Mutational analysis of a nanobody designed against PilT

The target was the twitching motility protein PilT from Bacillota.

Target sequence: MVKFIVGEKGTGKTKMMISMANEASKASKGHVVYIDRDKNHMYDLDRSLRFINAGDFQIENLKAFYGFLCGVISQNFDIETIFIDGIKVISDAEEECLKQFVENLENLNKKFEVDFIVSMSRNPNNVPEFLKSYF

Starting nanobody, numbered sequentially along the chain: EVQLLESGGGEVQPGGSLRLSCAASGFLLDEDRLHWYRQAPGKQREWVSTIIYGILDLYASSVKGRFTISRDNAKNTLYLQMSSLRAEDTAVYYCAKSEYGDPADGKPSYWGQGTLVTVKP

A model of the two together, with the target as the first chain:
């Protein structure tokens, strides 16, 4: 599945994301990836999941981020769930770019059986209508 | 006060189905991590399924594809839909809730009394 957790900064999204990732790591025994902007939350995550600091890379747009995800999956076909937290190019995306990105996530989910849980720093009343079915 | 009360257990034939219910009080279902555990006679209690914030559903490998966890927020009730039941699914099934701060690999803080599921040979 593909899920979006949408809320403005400071609304508890990262706390929910970390709690879900730690539970998923219990179920999958290390088949969980957590992608974040920086290292601030790394120490709250279970040691068995793979943490990726996307801030180490110059990812400038959603197409680049999609390519990054393909690279992550191609290195480990056993990944079951990817948590994507704090990625600004997702939160700032225009509707058409976001629609294509979500389609790409659904295609990855279908082909590789990888679930995506994505946080988005935005007012949930100001998101494109198509995204509400992923809440 | 957190309370959890399971129901819906009973006897069923192999390949049959049952739906377990857990009536909850003292909290809102989507604010927490909610679980089903089971304990077969003479065995340790084992994790079966978890639903987190109403967003993510997780399953033990032994039940994946056969069991479905869900909830009804209007009734404040957690469910476990069991299908394709096997003799090895015979157990007392427990509804459980984690407390905020409980580790994912630890035991939940709150438990129901259990409901018996018997899969006849």

All structures and binding effects described here were predicted by computation, not measured.

Step 1. The starting nanobody received I52V/G101N/K107E. I52 in CDR2 lay against target M20 and E23, while G101 and K107 in CDR3 had no lasting contacts. The variant came out ahead in the prediction and became the working design. V52 kept both contacts, and neither N101 nor E107 settled against the target, so the contacts did not explain the gain.

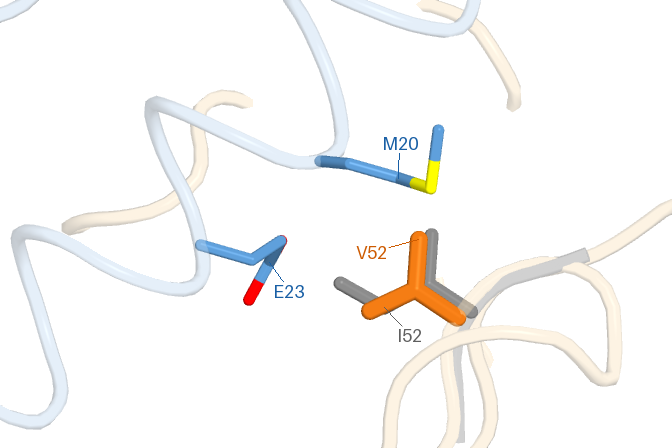
I52V beside target M20 and E23, with the old side chain gray, the new one orange and target residues blue. Throughout, dashed lines are the polar contacts of just the one model drawn; the text counts only contacts that most of the models share.

Step 2. L56V/Y59H/A104L altered L56, which rested on target M20 and I117, Y59, which grazed A27, and A104, which met N22 and E23 and hydrogen-bonded through the backbone to K26. The mutations were expected to hurt greatly and were dropped. No reliable binding arrangement emerged. Shortening residue 56 may have loosened hydrophobic packing, or leucine may have crowded position 104.

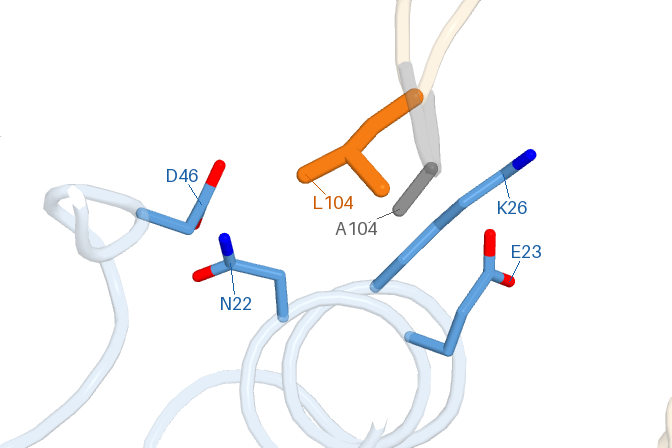
A104L with target N22, E23, K26 and D46.

Step 3. In H35K/V52Y/L56I, the replaced histidine had brushed target E23, the valine had touched M20 and E23, and the leucine M20 and I117. The prediction put this variant far behind the working design. It could not be placed with confidence, possibly because tyrosine was too large for the space at position 52.

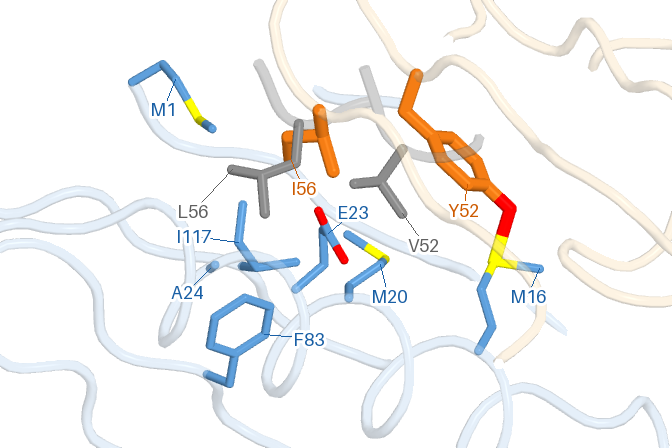
L56I and V52Y among target residues including M20, E23, F83 and I117.

Step 4. D30S/V52P/Y100N changed D30, which had no stable partner, V52 on target M20 and E23, and Y100, which touched and hydrogen-bonded to target K15. This set was expected to hurt and was not kept. P52 preserved the valine's contacts, but N100 hardly reached K15. That loss, or proline's constraint on the backbone, may have been responsible.

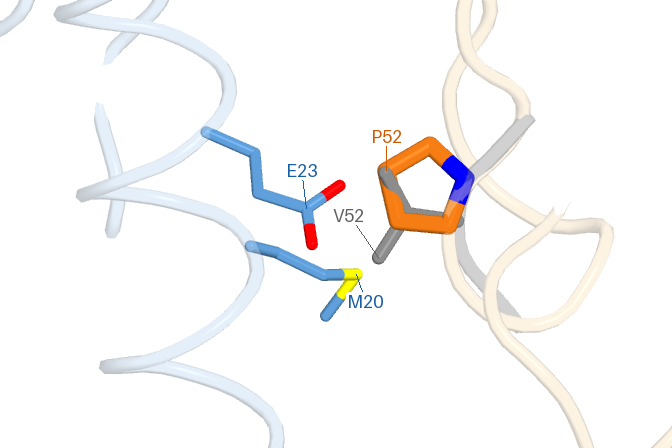
V52P next to target M20 and E23.

Step 5. R33K/Y53A/L56K replaced R33 in CDR1, which formed a salt bridge with target E23, Y53, which covered M16, S19 and M20, and L56, which touched M20 and I117. The variant fell far behind in the prediction, and its position on the target was uncertain. Removing a ring and putting a charge among nonpolar residues plausibly undermined CDR2 packing.

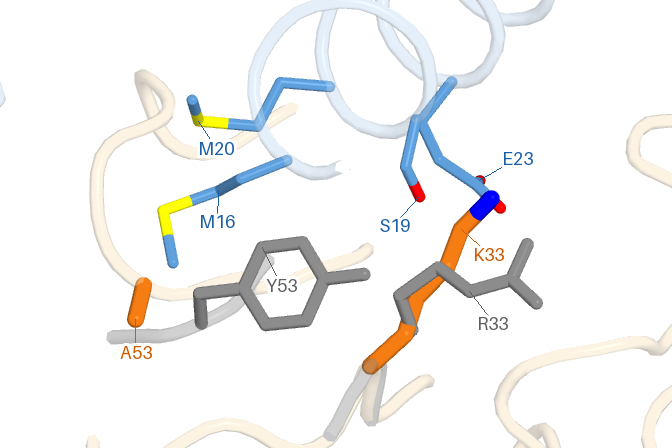
R33K and Y53A laid onto the earlier design's pose, with target M16, S19, M20 and E23.

Step 6. Next came R33L/Y53W/Y59F. R33 had paired with target E23, Y53 had lain across M16, S19 and M20, and Y59 had skimmed A27. These mutations were expected to hurt severely, and the working design stood. No dependable complex was obtained. Leucine could not form the salt bridge, and tryptophan may have fitted poorly.

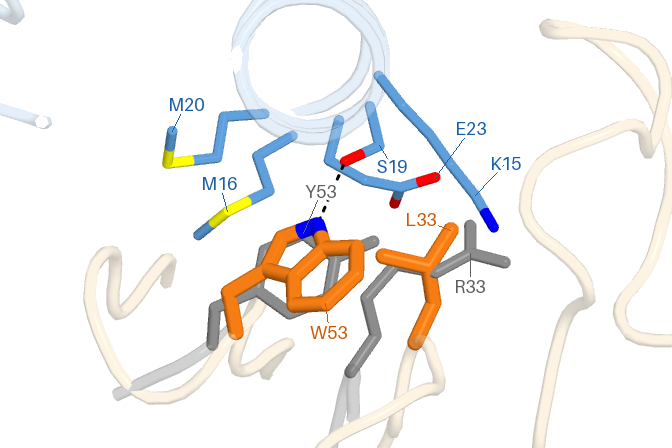
Y53W and R33L with target K15, M16, S19, M20 and E23.

Step 7. D30S/R33I/Y53F involved the unengaged D30, the R33 salt bridge to target E23, and Y53 over M16, S19 and M20. In the prediction it came out far behind. F53 retained the ring's contacts, whereas I33 touched E23 without pairing charges, making the missing arginine a likely cause. Binder K64 also lost a salt bridge to target E80, and binder A104 its contact with E23.

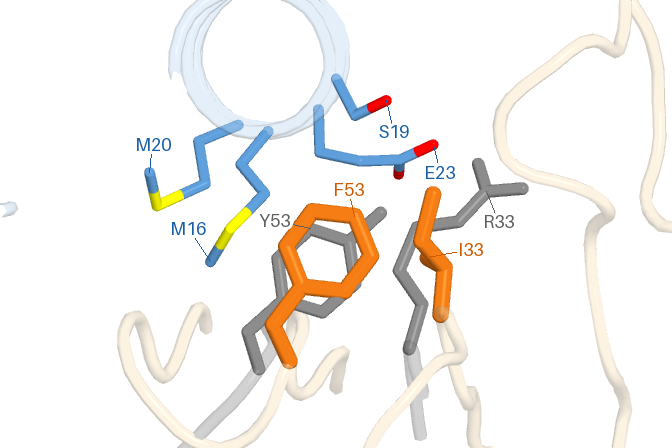
Y53F and R33I facing target M16, S19, M20 and E23.

Step 8. H35K/V52Y/I55V affected H35, marginally in contact with target E23, V52 on M20 and E23, and I55 on K3, I5 and M20. The combination was expected to hurt badly and yielded no trustworthy placement. It shared H35K/V52Y with step 3, which cast suspicion on that pair without separating its members.

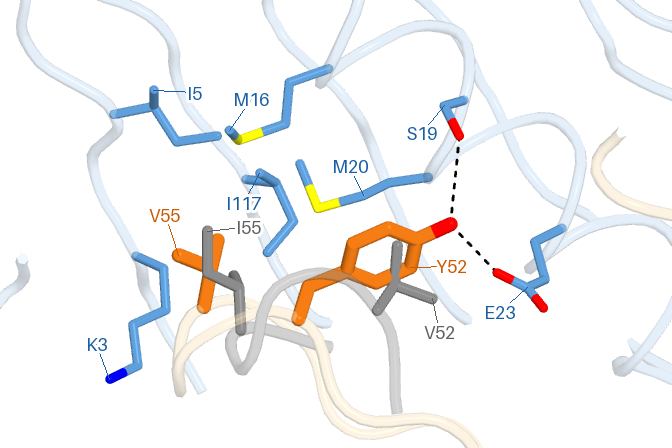
I55V and V52Y near target residues including K3, I5, M20 and E23.

Step 9. R33N/A104D/D105W replaced the arginine paired with target E23, the alanine beside N22, E23 and K26, and an aspartate near the similarly charged target D46. The prediction left it far behind, with no well-defined binding mode. Removing a positive charge and adding a negative one near E23 may have outweighed any relief of repulsion at D46.

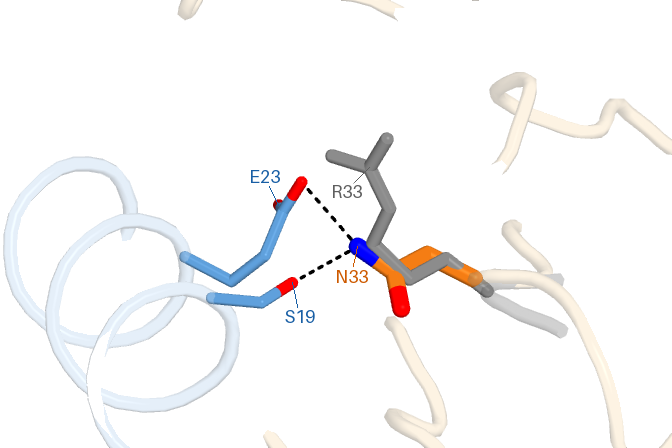
R33N with target S19 and E23.

Step 10. Y53F/A104T/G106T changed Y53 on target M16, S19 and M20, A104 at N22, E23 and K26, and G106, which had no consistent contact. These mutations were expected to help and entered the working design. F53 packed as tyrosine had, T104 met target D44, and T106 took over N22, E23 and K26, making backbone and side-chain hydrogen bonds to K26. Binder P103 reached target K15 and I18, and binder N101 hydrogen-bonded to K15, although K64 lost its bridge to target E80. The broader CDR3 footprint probably accounted for the gain.

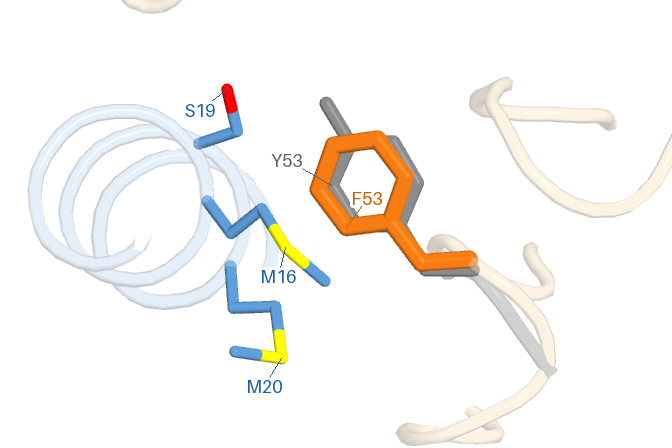
Y53F against target M16, S19 and M20.

Step 11. In S98N/Y100T/S109G, S98 had grazed target E23, Y100 by now only brushed K15, and S109 had no regular partner. The variant came out ahead in the prediction and was adopted as the working design. N98 still grazed E23, while T100 and G109 made no sustained contact. Binder N101 lost its hydrogen bond to target K15, and T106 its packing on K26, leaving the improvement unexplained by contacts.

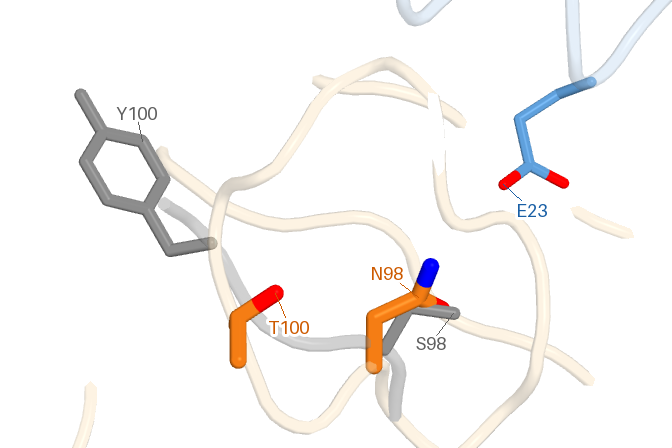
Y100T and S98N with target E23, the old binder laid onto the new pose.

Step 12. F53S/P103Y/T106H altered F53 on target M16, S19 and M20, P103 on K15, I18 and S19, and T106 on N22 and E23. P103 and T106 also made backbone hydrogen bonds to N22 and K26, respectively. The set was expected to hurt greatly and was discarded. S53 held only M16, Y103 traded the N22 bond for one to target D44, and H106 touched only K26. Binder E107 also lost a salt bridge to K26. The new contacts apparently could not offset losses in both loops.

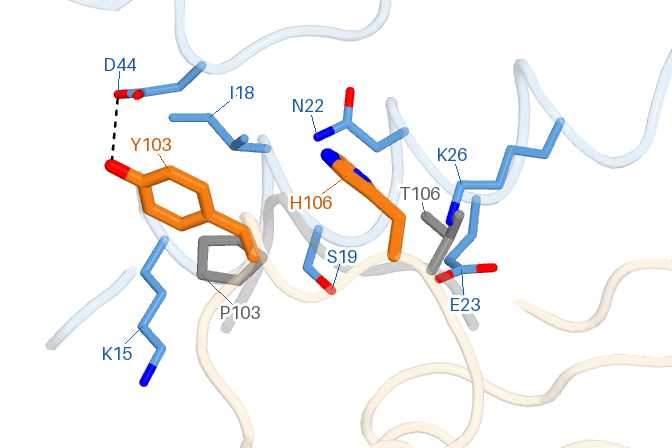
P103Y and T106H with target K15, I18, S19, N22, E23, K26 and D44.

Step 13. V52P/T104Y/T106R replaced V52 on target M20 and E23, T104 on D44, and T106 at N22, E23 and K26. This variant finished far behind in the prediction and could not be reliably positioned. Two bulky side chains may have disrupted the CDR3 fit, with proline perhaps also straining CDR2.

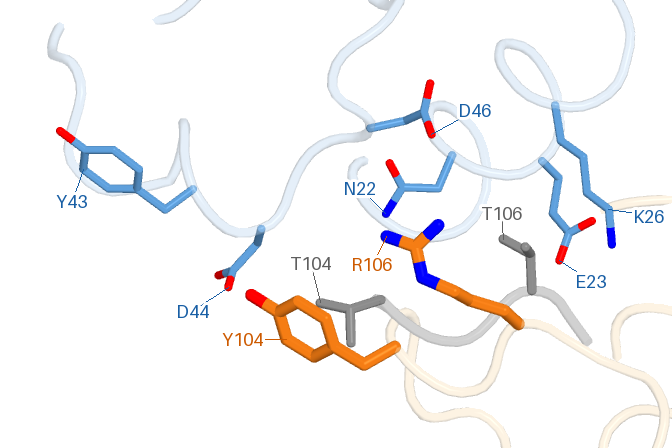
T106R and T104Y laid onto the earlier design's pose, with target N22, E23, K26, Y43, D44 and D46.

Step 14. F53S/N101L/T104I changed the ring over target M16, S19 and M20, an asparagine skimming K15, and the threonine on D44. The mutations were expected to hurt and were left out. I104 added target L45 and L101 remained marginal, while S53 again touched only M16. Binder V52 and I55 picked up target S19 and M16, respectively, but seemingly could not make up for the ring.

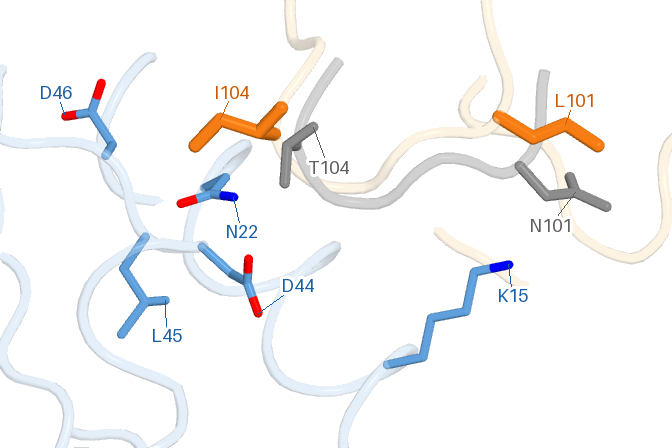
T104I and N101L with target K15, N22, D44, L45 and D46.

Step 15. F53W/I55Q/T106Y involved F53 on target M16, S19 and M20, I55 on K3, I5 and M20, and T106 at N22, E23 and K26. The prediction placed it behind the working design. W53 lay on target K15 and M16, Q55 hydrogen-bonded to K3 but left M20, and Y106 exchanged E23 for D46. Reduced coverage of M20 and loss of the salt bridge from binder E107 to K26 may have outweighed the added hydrogen bonds.

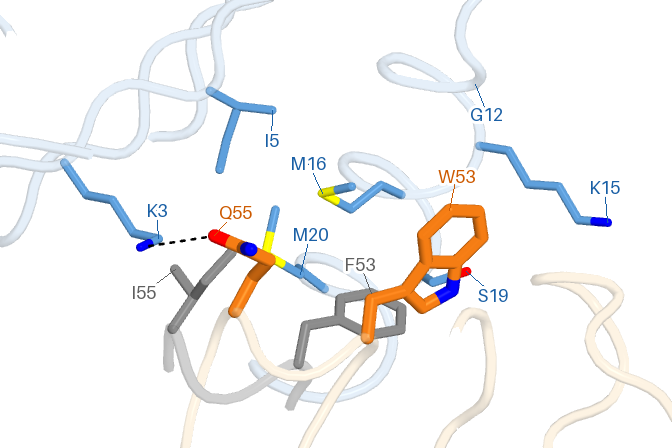
I55Q and F53W with target K3, I5, G12, K15, M16, S19 and M20.

The best design combined steps 1, 10 and 11, carrying I52V/Y53F/S98N/Y100T/G101N/A104T/G106T/K107E/S109G. It came out far ahead of the starting nanobody in the prediction, with a confidently modelled interface.

Final sequence: EVQLLESGGGEVQPGGSLRLSCAASGFLLDEDRLHWYRQAPGKQREWVSTIVFGILDLYASSVKGRFTISRDNAKNTLYLQMSSLRAEDTAVYYCAKNETNDPTDTEPGYWGQGTLVTVKP

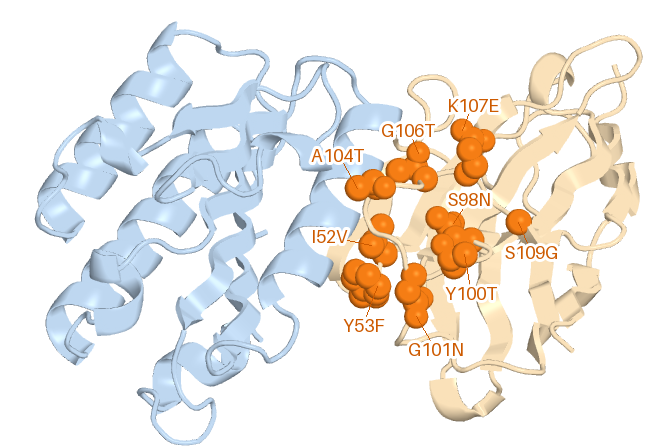
The final complex, with the target pale blue, the binder pale orange and side chains that differ from the start as orange spheres.

Overall, the predictions favored a hydrophobic CDR2 centered on target M20: a compact V52, a phenyl ring at position 53 spanning M16, S19 and M20, and aliphatic I55 and L56 reaching I5 and I117. Binder L58 and W47 extended this packing to target A27. Positively charged R33 opposite target E23 and negatively charged E107 opposite target K26 supplied salt bridges. In CDR3, the preferred residues were modest in size, with P103 on target K15, I18 and S19, T104 on D44, and T106 on N22 and E23, supported by backbone hydrogen bonds to N22 and K26. The predictions disfavored variants that replaced R33, put tyrosine or proline at 52, removed or enlarged the ring at 53, made 55 or 56 polar, or placed a bulky residue at 106. Because mutations were always made in groups, each of these single-position preferences remained an inference.